# Mutating a minibinder against a Xanthomonadaceae phage tail protein

The target is a phage tail protein from Xanthomonadaceae, or possibly one domain of it: MGIKVMAIAEGYYGNVLRTPGAANAEFEIASEDELGKWMEVVDGGTPAEPEADPFLDRTVADITGDLASLTPEQLVSYRDAESKGKARKGVLEAIDTETAARSAEA

The starting minibinder: SNFLSLAEKRRLVIKTIIIGIIIIKRIIKIGIDIIKNDDDPPPPAPPPGAGPGEAEAALAAKIKKVPAVVTKNIKITIRRVINRIRRILQ

Backbone model:
Amino acid sequence: MGIKVMAIAEGYYGNVLRTPGAANAEFEIASEDELGKWMEVVDGGTPAEPEADPFLDRTVADITGDLASLTPEQLVSYRDAESKGKARKGVLEAIDTETAARSAEA
Amino acid sequence: SNFLSLAEKRRLVIKTIIIGIIIIKRIIKIGIDIIKNDDDPPPPAPPPGAGPGEAEAALAAKIKKVPAVVTKNIKITIRRVINRIRRILQ
Repeated sequence: MGIKVMAIAEGYYGNVLRTPGAANAEFEIASEDELGKWMEVVDGGTPAEPEADPFLDRTVADITGDLASLTPEQLVSYRDAESKGKARKGVLEAIDTETAARSAEA
Repeated sequence: SNFLSLAEKRRLVIKTIIIGIIIIKRIIKIGIDIIKNDDDPPPPAPPPGAGPGEAEAALAAKIKKVPAVVTKNIKITIRRVINRIRRILQ
């Protein structure tokens, strides 16, 4: 619902002075209509999915079947997340196999 | 495109096929490993009072799903190999 932004210059939002580099520099605005020149969208250049992405909450079989539809950035991100989480051998091997298949296509 | 010799194109085609076979072998191994030892959370439990066939039903569903996923991934791999070969030979 909200849009995450970072102050790049001093400005007021929500009756709080947002100062670049301070703890209050990151905040959420309700919509793009509130986007000012003194702030930038934080998620604009990040390929990362939200931490609560349900992709890895599925069975190994389901994950394995959908790897071909992922972007290269998603493969890297999901491999890292899986290795730090449940570290399921089947998921890690499947991601590595898809990565290898894509490298061979190059 | 690069002006590859016919011998170089042949070598790349053979390499592509060999790599495709290796990938297919890995897909099959992963499918076998899923059936043998699956670290996934258990499927949602049936309603309380279900008989001893719950474990059999869950296994039967996995046995049906895993070959379908393996087949899908093999088909994707074969398509990739064919497309790569076409690009090499163009």

All structures and binding effects here come from computation rather than experiment.

1. Is I30W predicted to compromise binding relative to the starting design? Result: Yes, severely. Ile30, in the binder's first helix, rests against target Glu93 and Ala94, whereas the mutant cannot be placed reliably on the target. The bulky indole probably needs more room than this helix-to-helix contact allows. The starting sequence remains the working design.

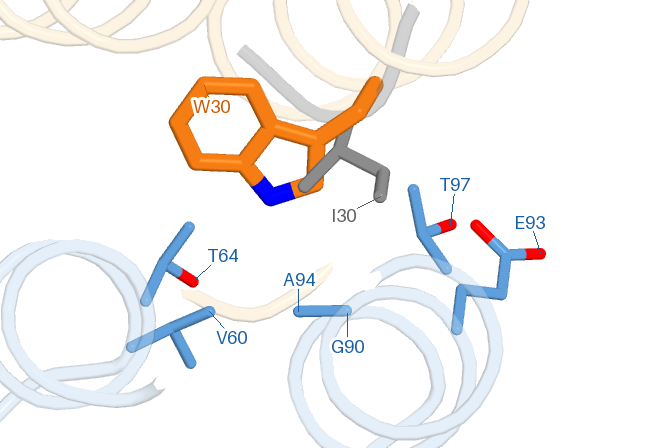
I30W overlaid on the earlier pose, with the old side chain gray, the new one orange and target residues, including Glu93 and Ala94, blue. In every panel, a dashed line is a polar contact in that particular model; some don't hold up in repeat predictions, and the text doesn't count them.

2. Is the R84W mutant expected to be a poorer binder than the working design? Result: Yes, much poorer. Arg84, in the binder's second helix, only grazes target Ala104, Glu105 and Ala106. Tryptophan settles against the first two, and binder Lys65 gains packing with target Asp62. However, binder Ile23 loses target Thr97 and Ala100, and binder Arg80 stops packing against target Glu105. Accommodating the ring seems to disturb more valuable contacts.

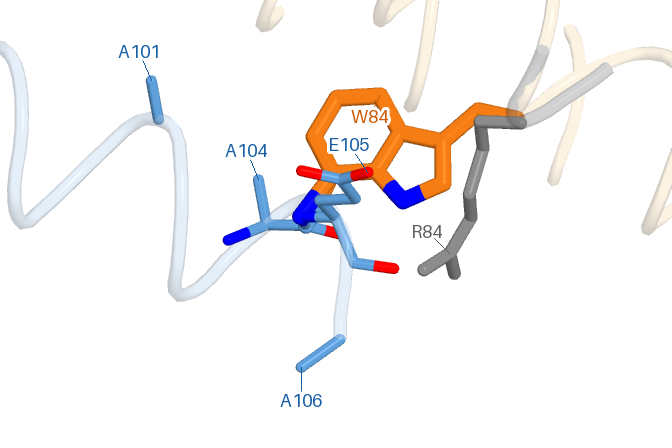
R84W beside target Ala101, Ala104, Glu105 and Ala106.

3. Say we engineer R26F into the binder. Is the prediction a gain, a loss or no real change? Result: A large loss. Both arginine and phenylalanine at this first-helix position lie against target Thr97, and binder Lys65 and Val69 even add packing with target Asp62 and Gly65, respectively. The contacts do not explain the decline, though removing a positive charge may matter against this acidic target.

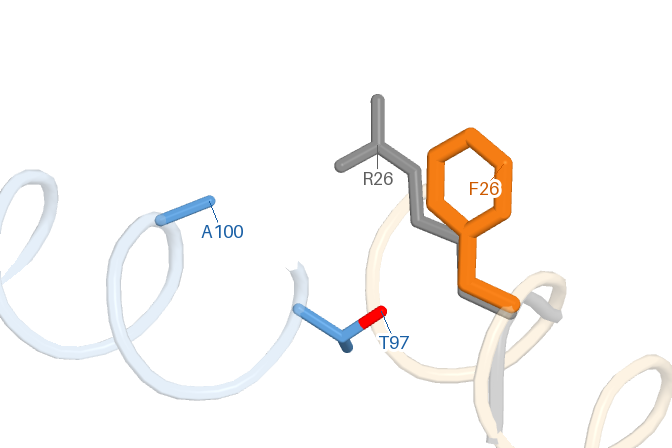
R26F beside target Thr97 and Ala100.

4. Claim: the R87Y mutant and the working design bind about equally. True or false? Result: True, as modelled. Arg87, near the end of the binder's second helix, hydrogen bonds to the backbone of target Glu105, while tyrosine finds no lasting partner. That peripheral bond appears dispensable, but the mutation offers no advantage and is not kept.

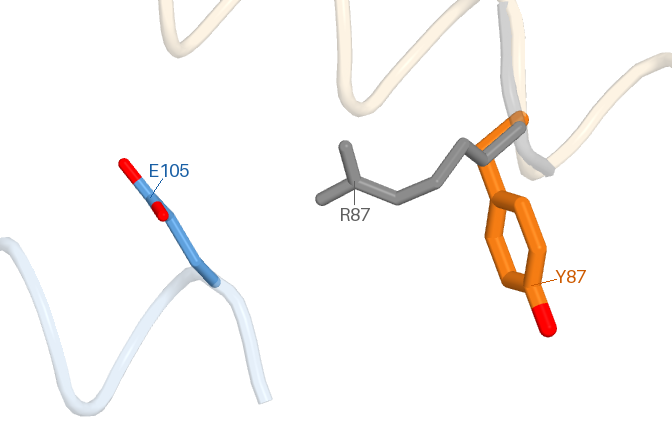
R87Y shown with target Glu105.

5. Judge the mutant carrying I19L, D39E and N73E: does predicted binding drop? Result: Yes, it drops. Leucine at binder position 19 preserves the first helix's contact with target Ala104. In the binder's loop, Glu39 still touches target Arg88, adds packing with Lys89 and bonds to the backbone of Lys89 and Gly90. In the second helix, however, binder Asn73 had bonded to the backbone of target Thr64, and glutamate instead brings a negative charge near target Glu98. Binder Lys72 also loses its salt bridge to target Asp66, and binder Ile76 leaves target Ala68. N73E is a plausible cause, but it is not isolated.

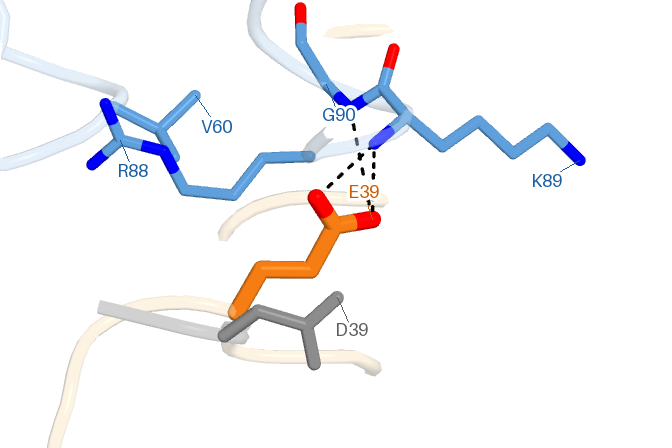
D39E among target Val60, Arg88, Lys89 and Gly90.

6. Would I regret ordering D40E, V69E and R84Q together? Result: Probably; predicted binding gets far worse. In the working design, loop residue Asp40 touches target Thr59 and Val60 and bonds to the latter's backbone. Binder Val69, in the second helix, meets target Thr64, and binder Arg84 skims the target's end. The mutant has no dependable bound arrangement. Burying a charge at position 69 could be costly, though any of the mutations might contribute.

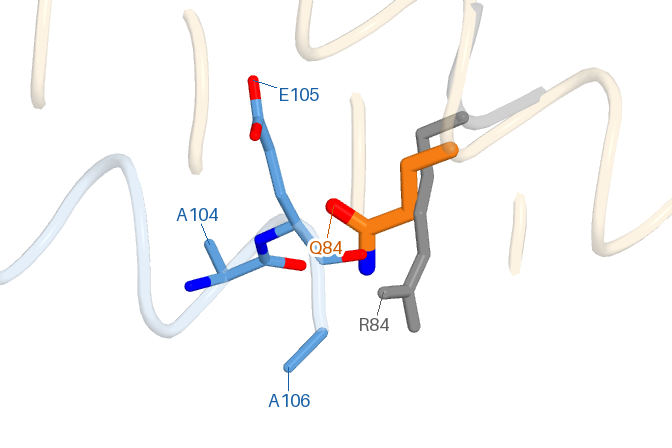
R84Q overlaid on the earlier pose, near target Ala104, Glu105 and Ala106.

7. Does V69F compromise modelled binding? Result: Yes, greatly. Binder Val69 fits against target Thr64, but with phenylalanine no convincing complex emerges. Both side chains are hydrophobic, so the likely difficulty is size or shape: an aromatic ring may hold the helices apart.

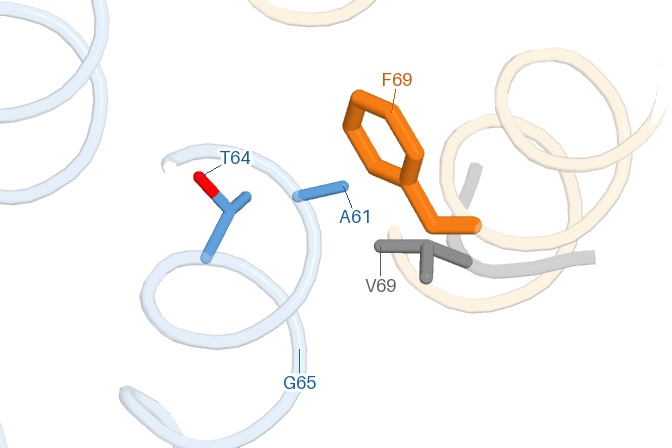
V69F beside target Ala61, Thr64 and Gly65.

8. Is the R84K mutant a poorer binder than the working design? Result: No, it is predicted to bind better. Where binder Arg84 merely brushes the target's last three residues, lysine donates a hydrogen bond to the backbone of target Ala106. It keeps the positive charge in a smaller group, which may suit this chain end better than arginine's broad tip or tryptophan's ring. R84K joins the working design.

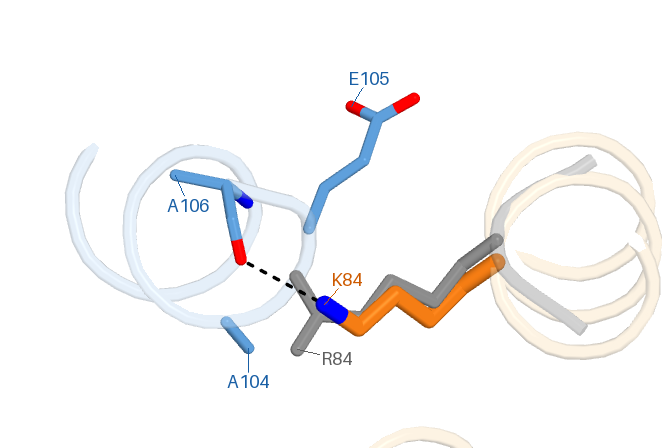
R84K beside target Ala104, Glu105 and Ala106.

9. Say we add D40E on its own. Gain, loss or no real change in computed binding? Result: No real change. In the current working design, Asp40 makes only glancing contact with target Val60. Glutamate reaches target Thr59, Val60 and Arg88, but just as lightly. The same charge on a longer side chain seems to add little, and aspartate stays.

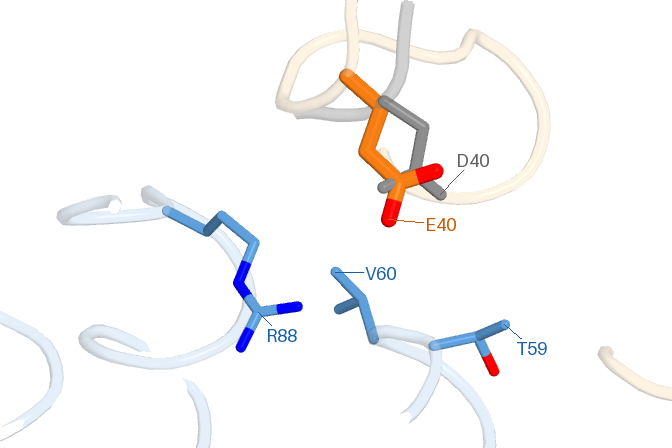
D40E near target Thr59, Val60 and Arg88.

10. Claim: a mutant with I30K, I76V and K84I binds about as well as the working design. True or false? Result: False; it is predicted to bind far worse. Beforehand, binder Ile30 lies against target Glu93 and Ala94, binder Ile76 meets target Ala68, and binder Lys84 bonds to target Ala106. Afterwards, no trustworthy pose is found. The mutations put a charge into a packed site, shorten a hydrophobic side chain and remove a hydrogen bond donor, and their effects cannot be separated.

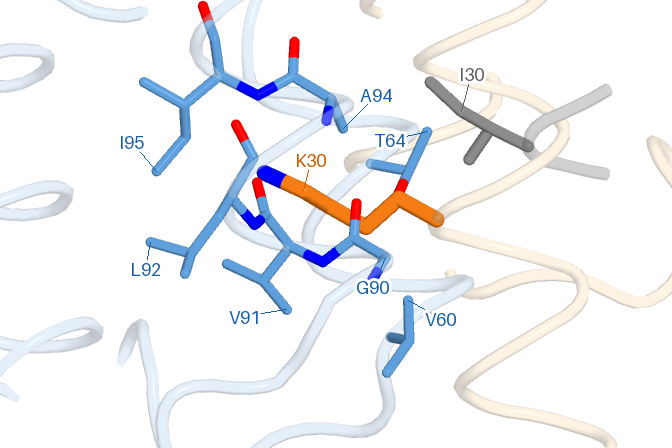
I30K overlaid on the earlier pose, near target Val60, Thr64, Gly90 and Ala94.

11. Judge I23K, D40E and K72F together: does expected binding drop? Result: Yes, steeply, and the binder's placement becomes uncertain. Ile23, in the binder's first helix, normally covers target Thr97, Ala100 and Ala101, a largely nonpolar patch that probably suits lysine poorly. Binder Lys72 bonds to the backbone of target Gly65 and pairs with target Asp66, neither of which phenylalanine can do. Since D40E alone is neutral, suspicion falls on the other two mutations.

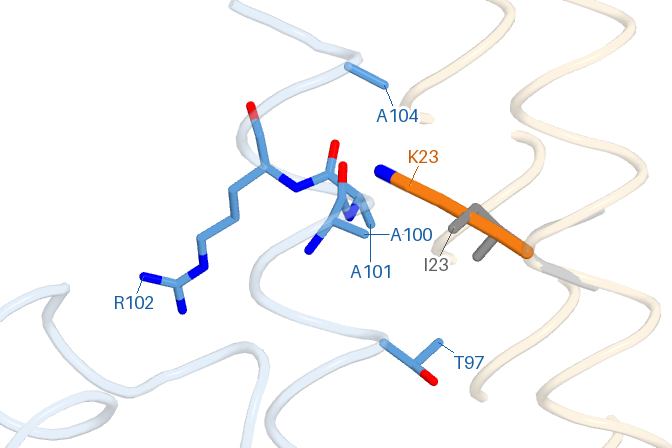
I23K overlaid on the earlier pose, near target Thr97, Ala100 and Ala101.

12. Is I19V something I would regret ordering? Result: Not really; predicted binding is about unchanged. Valine touches target Ala104 just as binder Ile19 does, suggesting that this edge of the interface can spare a carbon. The working design keeps isoleucine.

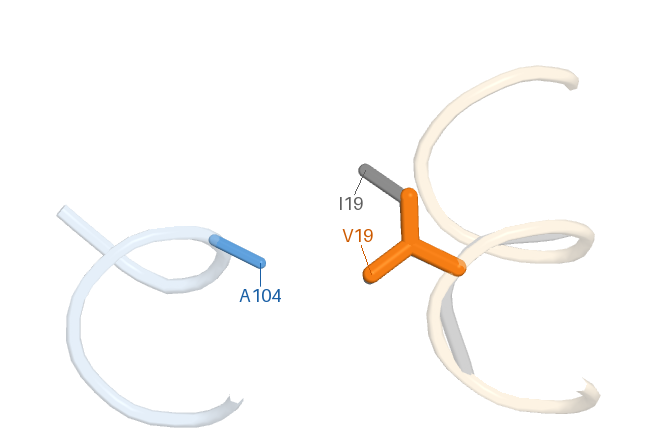
I19V beside target Ala104, with the old binder overlaid on the new pose.

13. Does I76Y compromise computed binding relative to the working design? Result: Yes, by a wide margin. Isoleucine and tyrosine at this second-helix position both lean on target Ala68, so the contacts leave the loss unexplained. A large ring with a polar hydroxyl may simply fit less well than a compact aliphatic group.

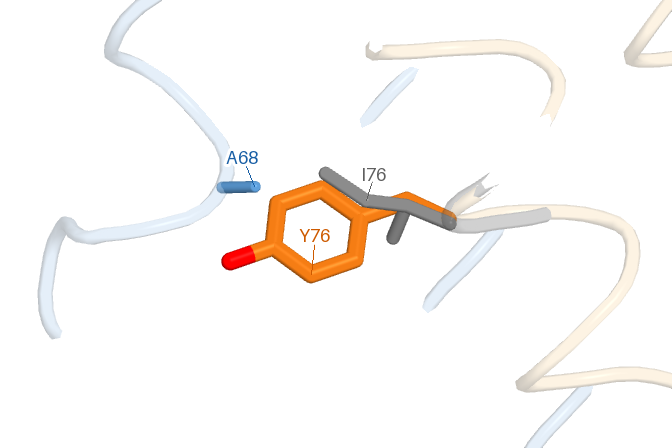
I76Y beside target Ala68, with the old binder overlaid on the new pose.

14. Is the mutant with I34A, K65Y and K72E a poorer binder in the model? Result: Yes, far poorer, with no well-defined binding mode. In the working design, first-helix Ile34 touches target Val60, while second-helix Lys65 and Lys72 form salt bridges with target Asp62 and Asp66. Alanine offers less hydrophobic surface, tyrosine removes one positive charge and glutamate reverses the other. Each could hurt, but their individual shares are unknown.

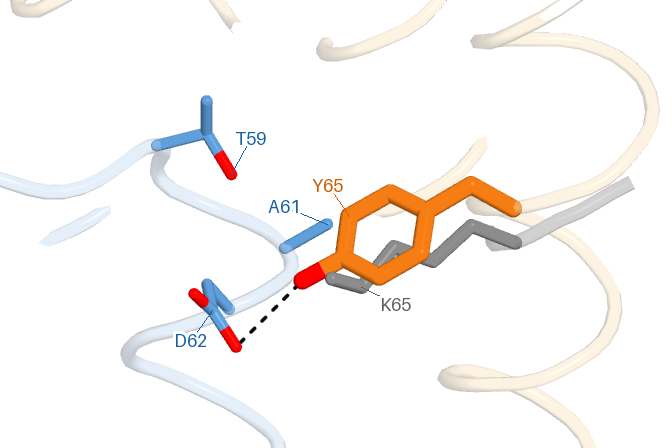
K65Y near target Thr59, Ala61 and Asp62.

15. Say we introduce V69L. Should we expect a gain, a loss or no real change? Result: A large predicted loss. Leucine contacts target Ala61 in place of valine's partner, Thr64. Binder Lys72 loses its salt bridge with target Asp66, and binder Asn73 its bond to the target's Thr64 backbone. Together with V69F, this suggests a tight site where even one more carbon and different branching can unsettle neighbouring polar contacts.

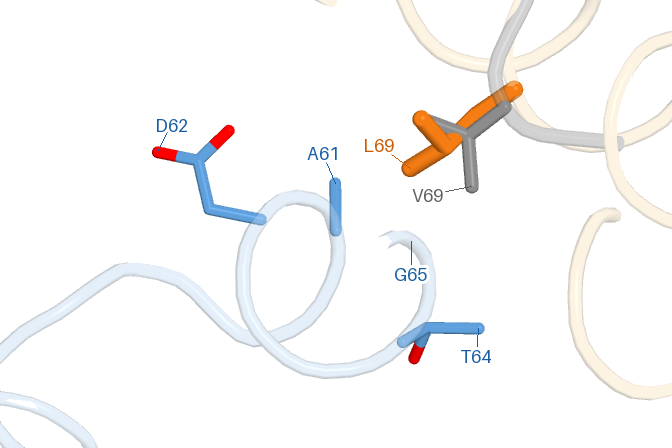
V69L among target Ala61, Asp62, Thr64 and Gly65.

16. Claim: the I34V mutant and the working design bind about equally. True or false? Result: True, according to the prediction. Valine maintains the contact that binder Ile34 makes with target Val60, so a slightly smaller branched hydrophobe seems sufficient. With nothing gained, isoleucine stays.

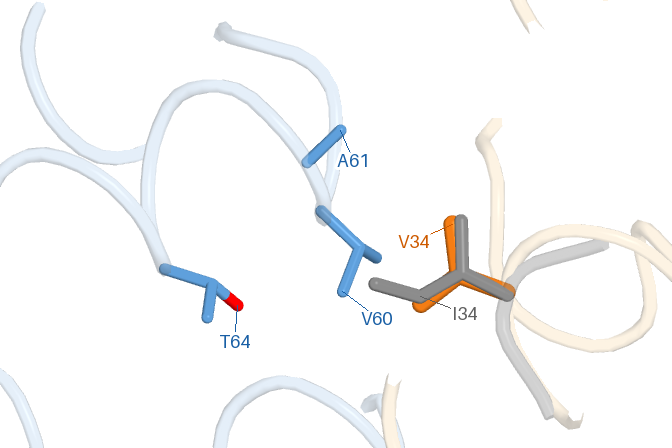
I34V beside target Val60, Ala61 and Thr64.

17. Judge the combination of I23M, V66I and K72M: does modelled binding drop? Result: Yes, sharply, and no credible docking remains. Binder Val66, in the second helix, scarcely reaches target Ala61 to begin with, whereas the other two positions are well engaged. Flexible methionine may cover target Thr97, Ala100 and Ala101 less snugly than binder Ile23, and it cannot reproduce binder Lys72's polar bonds to target Gly65 and Asp66. No single cause is established.

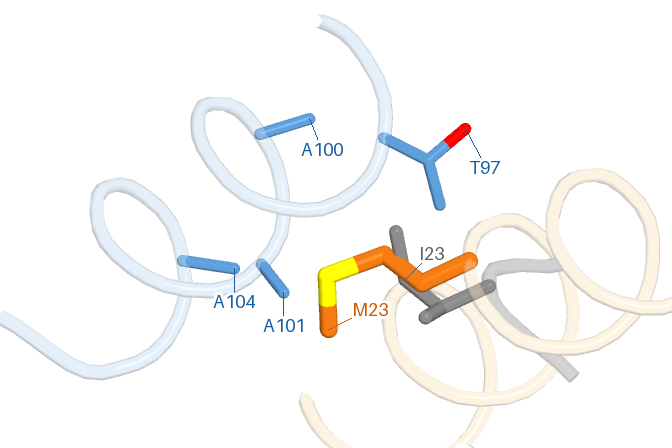
I23M overlaid on the earlier pose, near target Thr97, Ala100, Ala101 and Ala104.

18. Would I regret ordering a mutant with I23M, K29I and R80Q? Result: Probably; computed binding is much worse, and the pose is unresolved. In the working design, first-helix Lys29 pairs with target Glu93, and second-helix Arg80 with target Glu98 and Glu105. Neutral replacements forfeit those salt bridges, which may outweigh any relief from repulsion by target Lys89 and Arg102. Altered packing at binder position 23 could also be responsible.

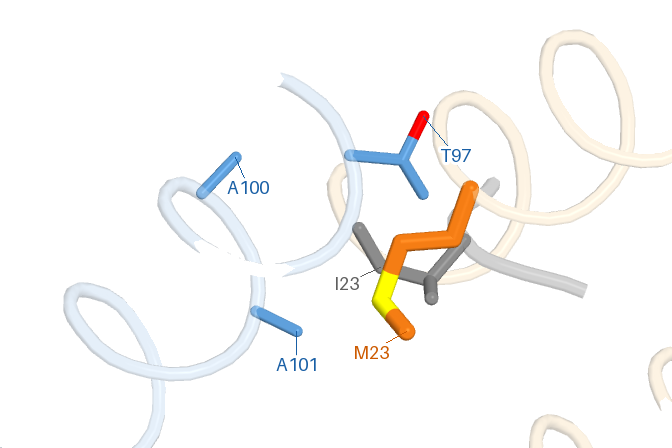
I23M beside target Thr97, Ala100 and Ala101.

19. Do K36N, D40E and P41N together compromise binding? Result: No, they are a predicted improvement. Binder positions 36, in the first helix, and 41, in the loop, have no consistent target contact before or after. Binder Glu40 now rests against target Arg88, and the backbone of binder Asp38 bonds to target Lys89. Binder Asp39 gives up target Arg88 and its side-chain bonds to the backbone of target Lys89 and Gly90, gaining contact with target Val60 and a backbone-to-backbone bond with Lys89. Because D40E alone is neutral, one or both asparagines probably help the loop rearrange, perhaps by lifting proline's constraint. All three mutations are kept.

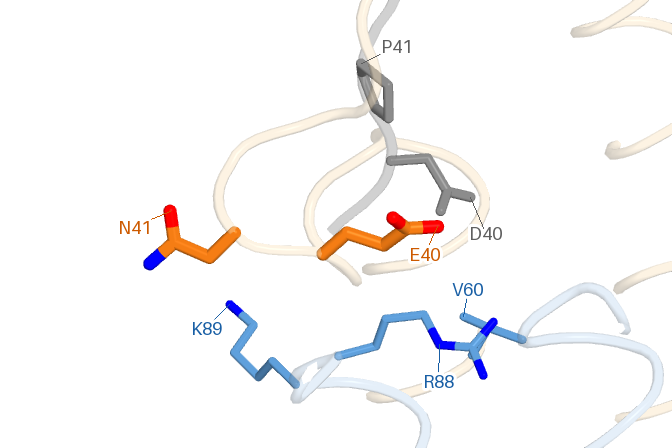
D40E and P41N near target Val60, Arg88 and Lys89, with the old binder overlaid on the new pose.

The best design overall carries K36N, D40E, P41N and R84K. Its interface is modelled with confidence, and it is predicted to bind better than the start.

Its sequence: SNFLSLAEKRRLVIKTIIIGIIIIKRIIKIGIDIINNDDENPPPAPPPGAGPGEAEAALAAKIKKVPAVVTKNIKITIRRVINKIRRILQ

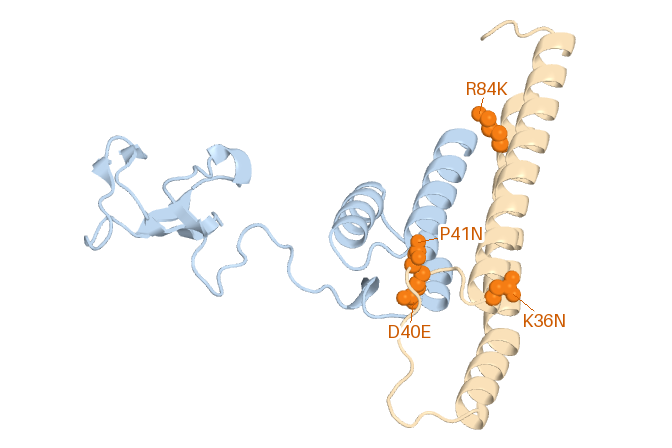
The final complex, with the target pale blue, the binder pale orange and the side chains that differ from the start as orange spheres.

Against this target, the predictions favor two helices presenting compact, branched hydrophobes: binder Ile23 against target Thr97, Ala100 and Ala101, and likewise Ile30 against Glu93 and Ala94, Val69 against Thr64, and Ile76 against Ala68. Binder positions 19 and 34 accept either isoleucine or valine.

Around this core, they favor retaining binder Arg26 and Asn73, along with the positive charges of binder Lys29, Lys65, Lys72 and Arg80, which meet target Glu93, Asp62, Asp66 and the Glu98 and Glu105 pair, respectively. The evidence for these salt bridges, and for binder Ile23 and Asn73, comes only from combined mutations. The predicted gains lie at the ends of the interface: binder Lys84 reaching the target's terminal backbone, and an acidic loop lying along target Arg88 and Lys89, with K36N, D40E and P41N taken together.

The predictions argue against larger side chains at binder positions 30, 69 and 76, aromatic rings at 26 and 84, and negative charges facing the target's acidic residues. An added contact is worth having only if the rest of the interface accommodates it.